# Fitting an antibody to a Pipefishvirus DNA-binding protein

A helix with exposed nonpolar side chains, a neighboring strand and the loops around them formed the surface that this antibody Fv covered on its target, a helix-turn-helix DNA-binding protein from Pipefishvirus. Every structure here came from a model, and every effect on binding was predicted from those structures, not measured.

The target sequence: MTTTTEAGSTASDEQKPKRNPPVYTDGLGEMLRSIRLYTGLSKVGMAVQMKVAVRTYQRVEAGDDEMPPGFLDTAQAIADRFDNEVADTIAVAEGMLGDSTGTVTIEVSGDPRNEWTRAVLGRAAFESGSITPILSGKAPTREAG

The starting antibody: VH: QVQLVQSGAEVKKPGSSVKVSCKASGGTFSNKFFSWVRQAPGQGLEWMGWINAKSGYTNYAQKFQGRVIITADESSNTAYMELNSLKSEDTAVYYCAKIEIRESGDDIYYGFTGFDIWGQGTMVTVSS VL: DIVLTQTPLSLPVSLGDQASISCRSSQSIGESDLFSYLHWYLQKPGQSPKLLIYKASDRASGVPDRFSGSGSGTDFTLKISRVEAEDLGVYFCSQERFKKYFTFGAGTKLELK

Backbone model:
């Protein structure tokens, strides 16, 4: 049995003594976490979207490092893009269906790097009822016969 | 096998319009989606837009927005592409094409297979 | 918009040669965007394009196994292990997005030396 502990969320120190960040900056990492959880991204996935090093993102979210200027604005922009992509995905699927009452079945890759798209597709499917995600390689046959 | 048959070649003057048809026949699954792709002589391929012939929902490439009108007649399995305000640069072979869409009852399967069925092409020549 | 850059634009070969065609994307395809996939088409002289490879590596129905596709992200390759006369023509890479448009590379002409 392996323990799958979220060590990054509870880690307080790195190899060298850390500087004393402002106390309220440490607490603002919780807002960053809230935005991330809203999208459903992992810390790695959020760091990729924010175009920052994963270790940097992890330390800022945990309150171990001072929050850089503009970090929350960047995170909010990612959430806004997420919302727009969810809405766009629903709109295209509904256009494909027209008046039909079924769903559009859409293949999704299980590759860990596909996290953003899986999050968008999953939210779209949950919110609309017009979309059925299916894992690649499990789709119906391509030919009728 | 689904086949796409397009209308015949056209010669047009600058400033006029052209309307090309594409009729789908064969196959037992109704794939209501038609795309239009063009190719200028000696040039590459350029996607213009697609239509769901059942709903009338259209999606146009930004380059053609405002000049292209894609329509369809579901009962005859025919799509149409009309290009307005023709210029000599619009001289090209115009293809209709389909992506693989499977319908089962009210459900649609989108598999990202590219354009696996193409019409024979319609040459449109724009010259004064 | 995603721009696809193919190299080479012309590839002279002898029958029986191996051939390799590159497609480079201005943005990452397929691994960070569920709705973005890379395809390959062959257009023989006087014919409509024909789907050859979809999703970077999957052969379309009826395509011989001498054709293989590979790559991910921004770099994709089509290989022909032994070129036959029926393989001559222009090869296009293309990207497909569910919510957006389709784009094509400029083409690579496979021709006899």

Antibody residues carry H: for the heavy chain or L: for the light, with sequential numbering along each. Residues without a prefix belong to the target.

At the start, the third heavy-chain loop, CDR-H3, paired with the target strand through backbone hydrogen bonds to Thr103 and Thr105. CDR-H2 and CDR-L3 met the helix, while CDR-L1 lay near Asn114 and Thr117. Each candidate was built on the current lead and compared with it, and only improvements were carried forward.

## Along the target strand

If asparagine stood in place of H:Phe112, the prediction went, the antibody would bind about equally well. The CDR-H3 ring had rested against Ile106, whereas asparagine found no lasting partner, suggesting that this nonpolar contact was dispensable.

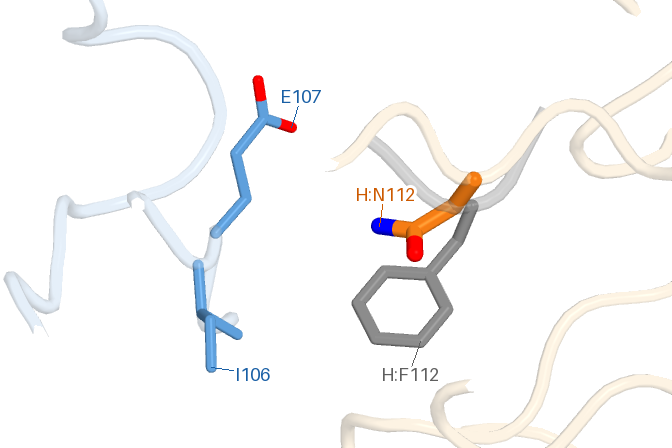
Asparagine (new, orange) in place of H:Phe112 (old, gray), with target residues Ile106 and Glu107 in blue. In every panel, a dashed line is a polar contact in that particular model; some don't hold up in repeat predictions, and the text doesn't count them.

In this binder, proline in place of H:Arg102, asparagine in place of H:Gly111 and serine in place of L:Asp33 left predicted binding much the same. Arginine had hydrogen-bonded to the Thr141 backbone and lain along Thr141 to Glu143, while proline only grazed Arg142. The other two positions stayed marginal. L:Phe98 gained contact with Val104, possibly offsetting the loss.

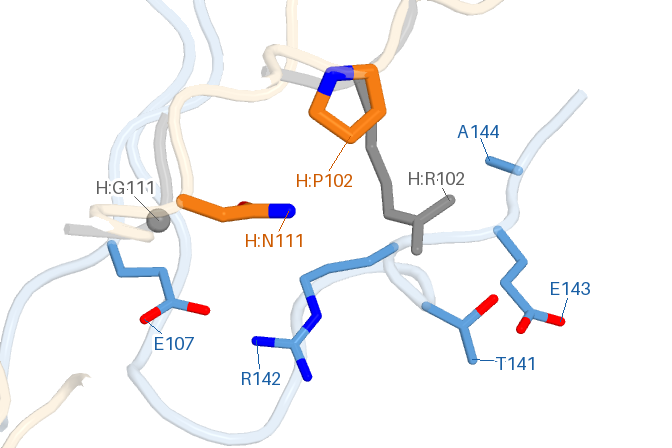
Proline in place of H:Arg102 and asparagine in place of H:Gly111, with Glu107 and Thr141 to Ala144.

All told, the candidate with serine in place of H:Tyr57, arginine in place of H:Tyr110 and glycine in place of L:Ser61 was predicted to bind more weakly. H:Tyr57 had covered Gly95, and H:Tyr110 had touched Met96 while pairing with the Thr105 backbone. L:Ser61 had no stable contact. Losing the aromatic rings may have hurt, but the variant could not be placed reliably, and no single change could be blamed.

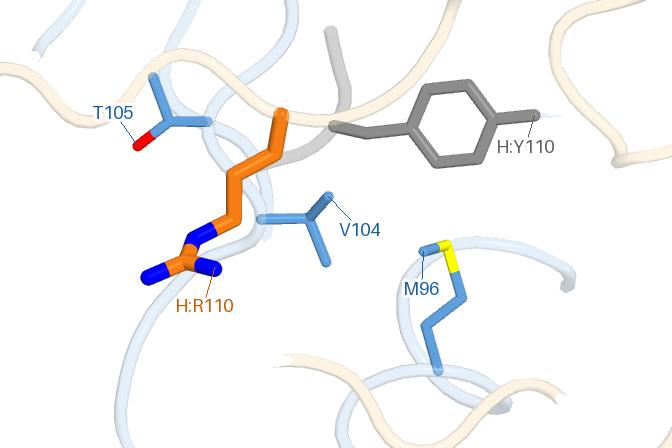
Arginine in place of H:Tyr110, overlaid on the earlier pose with Met96, Val104 and Thr105.

## The helix and its surroundings

With phenylalanine in place of H:Asn52, predicted affinity went up, and this became the current lead. The CDR-H2 position traded a hydrogen bond to the Met96 backbone for packing against that residue. H:Ser55 took over the backbone bond, and H:Tyr57 reached Val92. The ring probably suited methionine's greasy side chain, while its neighbor kept the backbone satisfied.

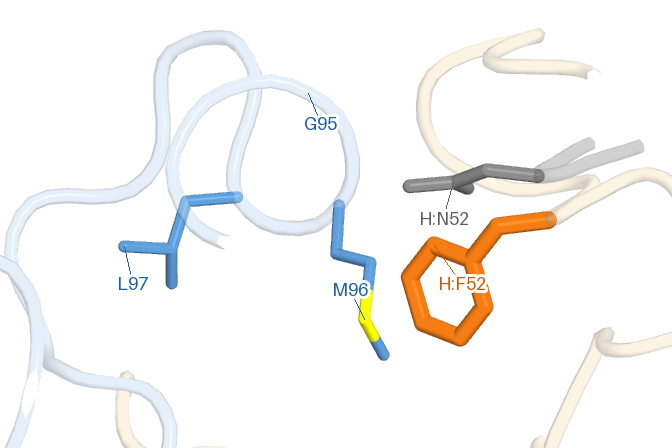
Phenylalanine in place of H:Asn52, with Gly95, Met96 and Leu97.

Leucine in place of L:Gly30 left the modelled interaction essentially undisturbed. Glycine had brushed Asn114, and leucine held no contact at all, so its extra bulk apparently went unused. Elsewhere, L:Ser72 gained a hydrogen bond to Arg113 and H:Tyr109 left Ala139.

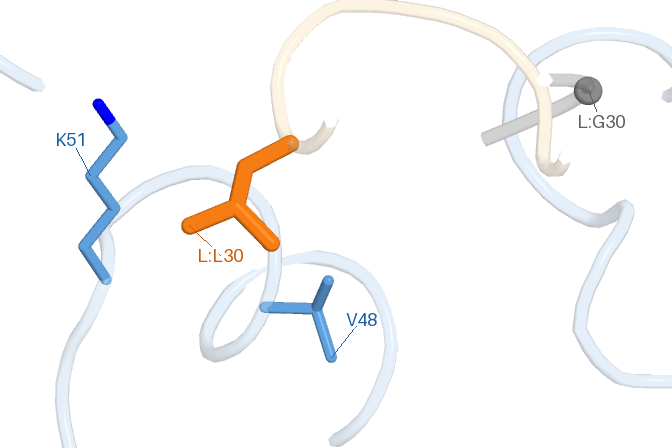
Leucine in place of L:Gly30, with Val48 and Lys51, the old binder overlaid on the new pose.

As far as predicted binding went, phenylalanine in place of H:Ser55, serine in place of H:Asp107 and lysine in place of L:Leu34 were together severely detrimental. H:Ser55 had bonded to the Gly95 and Met96 backbones, H:Asp107 to that of Thr103, and L:Leu34 had leaned on Thr117 and Val120. No trustworthy pose emerged. Phenylalanine lacks serine's hydroxyl and lysine brings charge to a nonpolar contact, but either explanation remained a guess.

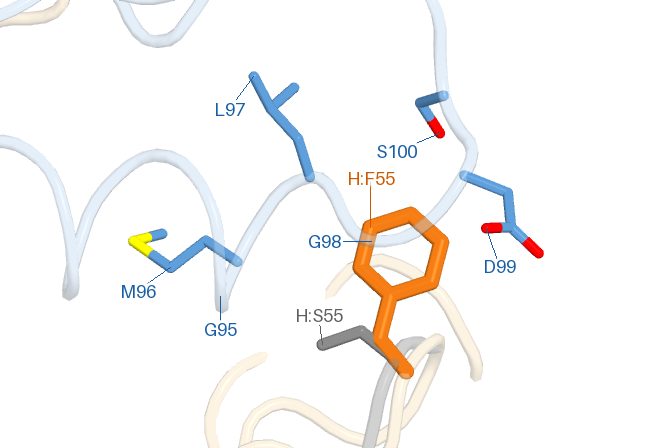
Phenylalanine in place of H:Ser55, overlaid on the earlier pose with Gly95 to Ser100.

If alanine went in place of H:Gly111 and leucine in place of L:Lys99, the antibody was expected to bind better, and both were kept. Alanine met Glu107, where glycine had offered no steady contact. In CDR-L3, leucine gave up lysine's salt bridge to Asp88 and settled on Val92 and Met96, joined by H:Trp50. H:Tyr110 extended the backbone pairing to Glu107, though some packing elsewhere lapsed. Better cover of the helix and longer strand pairing could each have helped.

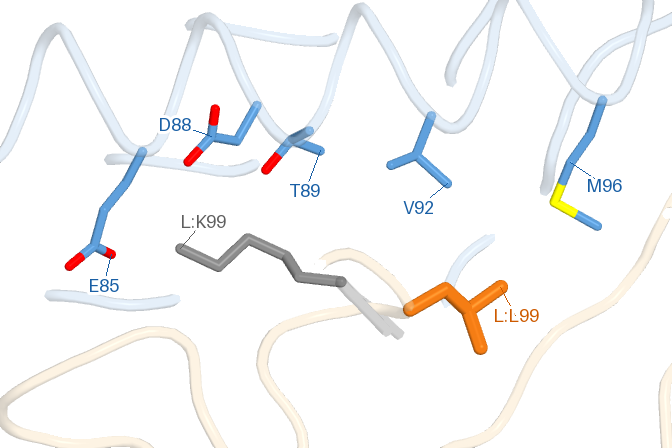
Leucine in place of L:Lys99, with Asp88, Val92 and Met96 among the target residues.

## The light-chain flank

In this binder, leucine in place of H:Ala111 with glycine in place of L:Phe35 did not appreciably alter computed binding. Leucine kept the Glu107 contact. Glycine lost phenylalanine's packing against Thr89 and Thr117, along with a backbone hydrogen bond to Glu85. The antibody shifted, perhaps compensating as H:Phe33 reached Met96 and L:Gly30 bonded to Gln49.

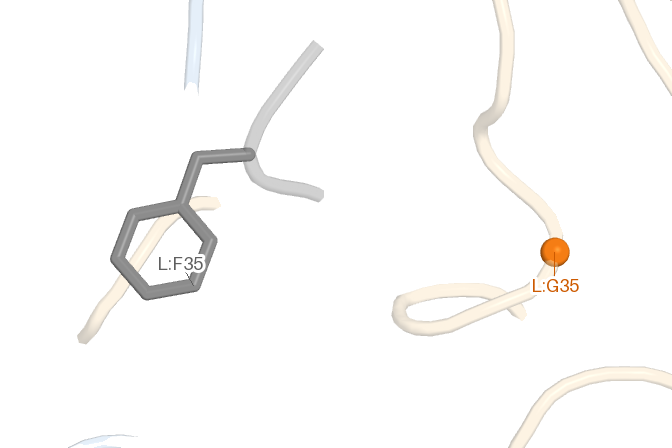
Glycine in place of L:Phe35, the old binder overlaid on the new pose, with no target residue near enough to draw.

All told, the candidate with asparagine in place of L:Glu31 was predicted to bind much as before. Glutamate had hydrogen-bonded to Ser109 and touched Asn114, while asparagine merely skimmed Arg113. New contacts, including a salt bridge from L:Arg97 to Glu85, may have balanced this.

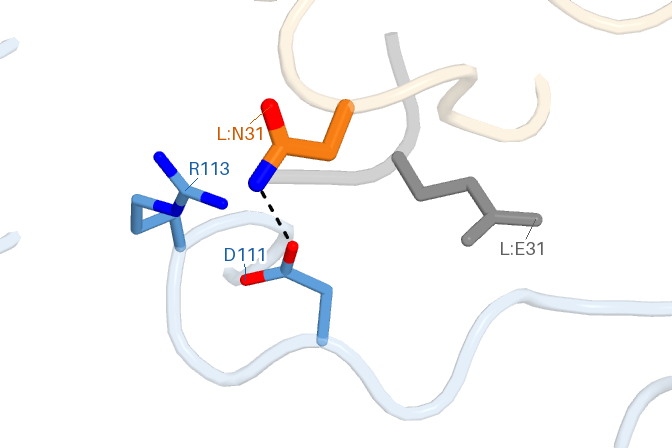
Asparagine in place of L:Glu31, with Asp111 and Arg113, the old binder overlaid on the new pose.

Under the combination of leucine in place of L:Gly30, isoleucine in place of L:Leu34 and glycine in place of L:Phe35, predicted affinity rose, and all three entered the current lead. The pose moved, taking position 34 from Arg81 and Glu85 to Arg113 and Asn114. L:Leu30 hardly reached Gln49, and L:Gly35 again lost the phenylalanine's contacts. Meanwhile, L:Gln27 hydrogen-bonded to Arg81, L:Tyr101 did so to Asp88, and L:Arg97 formed a salt bridge with Glu85. This polar fit along the helix may explain the gain, which could not be assigned to one change.

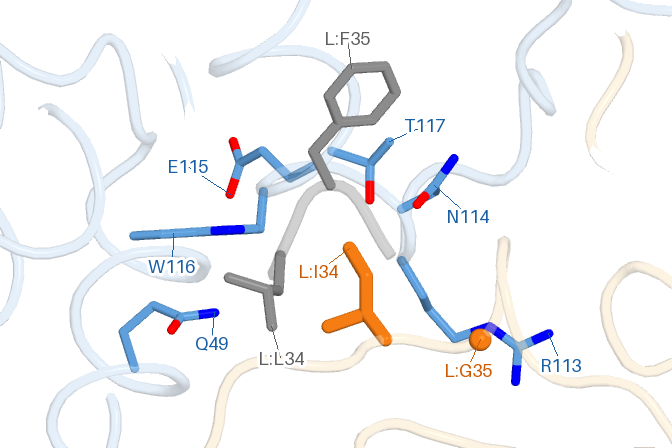
Isoleucine in place of L:Leu34 and glycine in place of L:Phe35, with Gln49 and Arg113 to Thr117, the old binder overlaid on the new pose.

## The heavy-chain loops

Due to leucine in place of both H:Ile101 and H:Ala111, the modelled interaction was undermined. Position 111 still met Glu107, but position 101 nearly let go of Met96, and H:Ile108 lost Met96 and Leu97. Looser nonpolar packing was a plausible cause, even though H:Phe33 reached Met96.

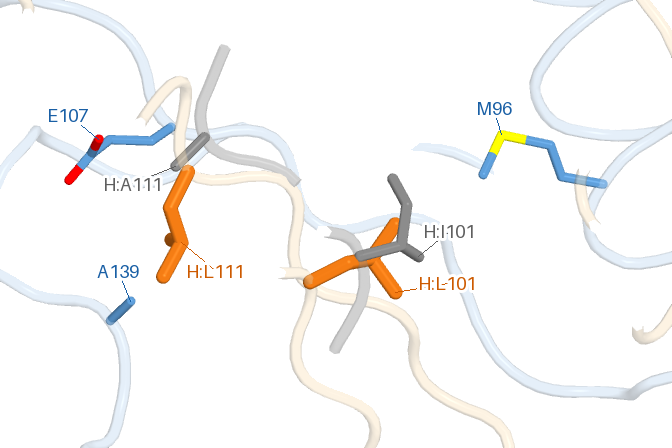
Leucine in place of H:Ile101 and H:Ala111, with Met96, Glu107 and Ala139.

As far as binding went, methionine in place of H:Asp107 was predicted to be detrimental. Aspartate's hydrogen bond to the Thr103 backbone gave way to packing against Thr105. H:Asp106 picked up a backbone bond to Thr103, but H:Trp50 and H:Ser55 both lost Met96, so the cost may have arisen partly at the helix.

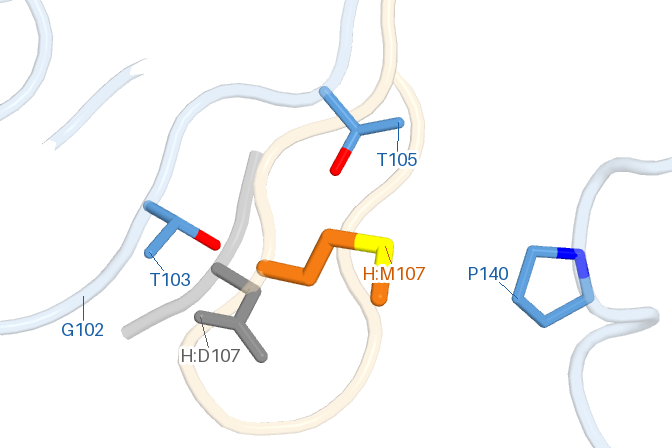
Methionine in place of H:Asp107, with Gly102, Thr103, Thr105 and Pro140.

If leucine in place of H:Ile101 was the only change, the antibody was expected to bind worse. The position lost Met96, the pose shifted, and light-chain hydrogen bonds to Arg81 and Asp88 disappeared. The two side chains are equal in size, so isoleucine's branching near the backbone probably fitted better.

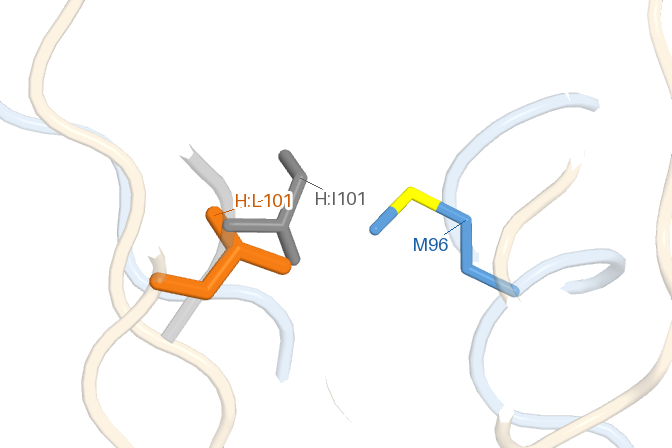
Leucine in place of H:Ile101, with Met96.

In this binder, methionine in place of H:Arg102, leucine in place of H:Ala111 and asparagine in place of L:Asp33 reduced predicted binding. Methionine lay against Pro140 and Arg142, where arginine had only brushed Pro140. Leucine loosened the Glu107 contact, and the previously unengaged light-chain position just reached Asn114 and Thr117. H:Trp50, H:Ser55 and H:Ile101 each lost an interaction with Met96, which may have outweighed the gains.

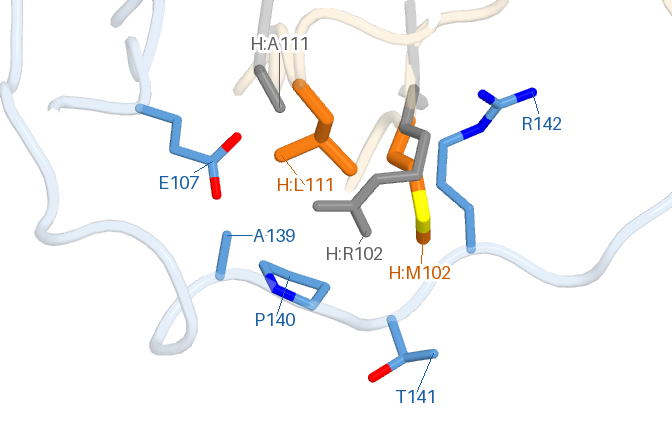
Methionine in place of H:Arg102 and leucine in place of H:Ala111, with Glu107 and Ala139 to Arg142.

All told, the candidate with glutamate in place of H:Phe29 was computed to bind about as well as the current lead. Neither side chain held the target from this CDR-H1 position, which likely explained the tolerance, although the bond from L:Gln27 to Arg81 lapsed.

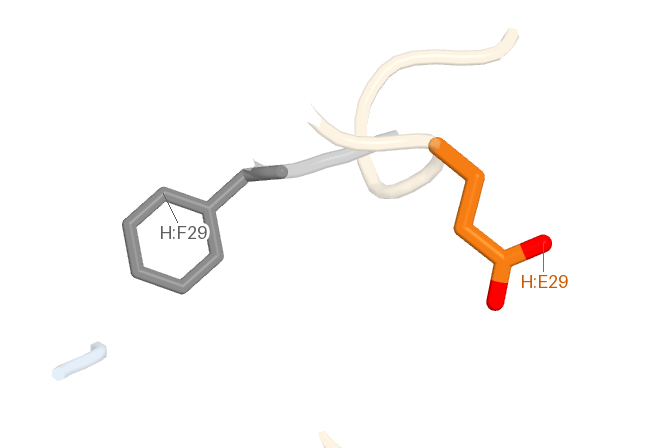
Glutamate in place of H:Phe29, the old binder overlaid on the new pose, with no target residue within drawing range.

## The whole interface

The best design carried H:Phe52, H:Ala111, L:Leu30, L:Ile34, L:Gly35 and L:Leu99. It was predicted to bind far better than the starting antibody, with moderate confidence in its modelled interface.

Its sequence: VH: QVQLVQSGAEVKKPGSSVKVSCKASGGTFSNKFFSWVRQAPGQGLEWMGWIFAKSGYTNYAQKFQGRVIITADESSNTAYMELNSLKSEDTAVYYCAKIEIRESGDDIYYAFTGFDIWGQGTMVTVSS VL: DIVLTQTPLSLPVSLGDQASISCRSSQSILESDIGSYLHWYLQKPGQSPKLLIYKASDRASGVPDRFSGSGSGTDFTLKISRVEAEDLGVYFCSQERFLKYFTFGAGTKLELK

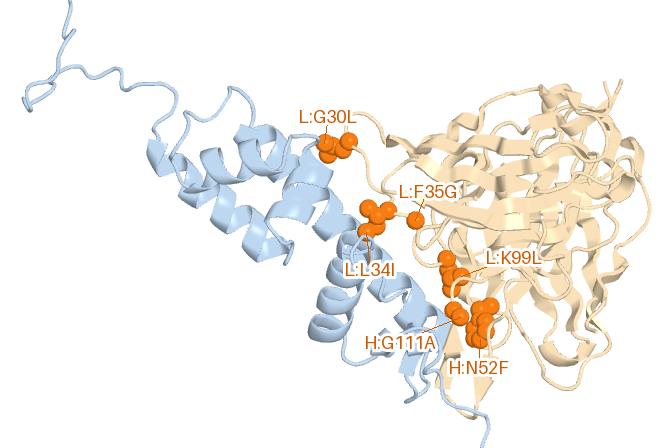
The final complex, with the target in pale blue, the antibody in pale orange and the changed side chains as orange spheres.

The predictions favored nonpolar cover over Val92 and Met96, supplied by aromatic H:Trp50 and H:Phe52 and aliphatic H:Ile101, H:Ile108 and L:Leu99, with small, polar H:Ser55 bonding to the helix backbone. They also favored CDR-H3 backbone pairing from Thr103 to Glu107, flanked by hydrogen-bonding H:Asp107 and compact H:Ala111. In the best pose, basic L:Arg97 and L:Lys100 faced acidic Glu85 and Asp88.

They argued against leucine in place of H:Ile101 and methionine in place of H:Asp107 and, less certainly, against bulk at H:Ser55 or removing the rings of H:Tyr57 and H:Tyr110. New contacts at the rim did not rescue predicted binding in candidates that loosened several existing ones around Met96.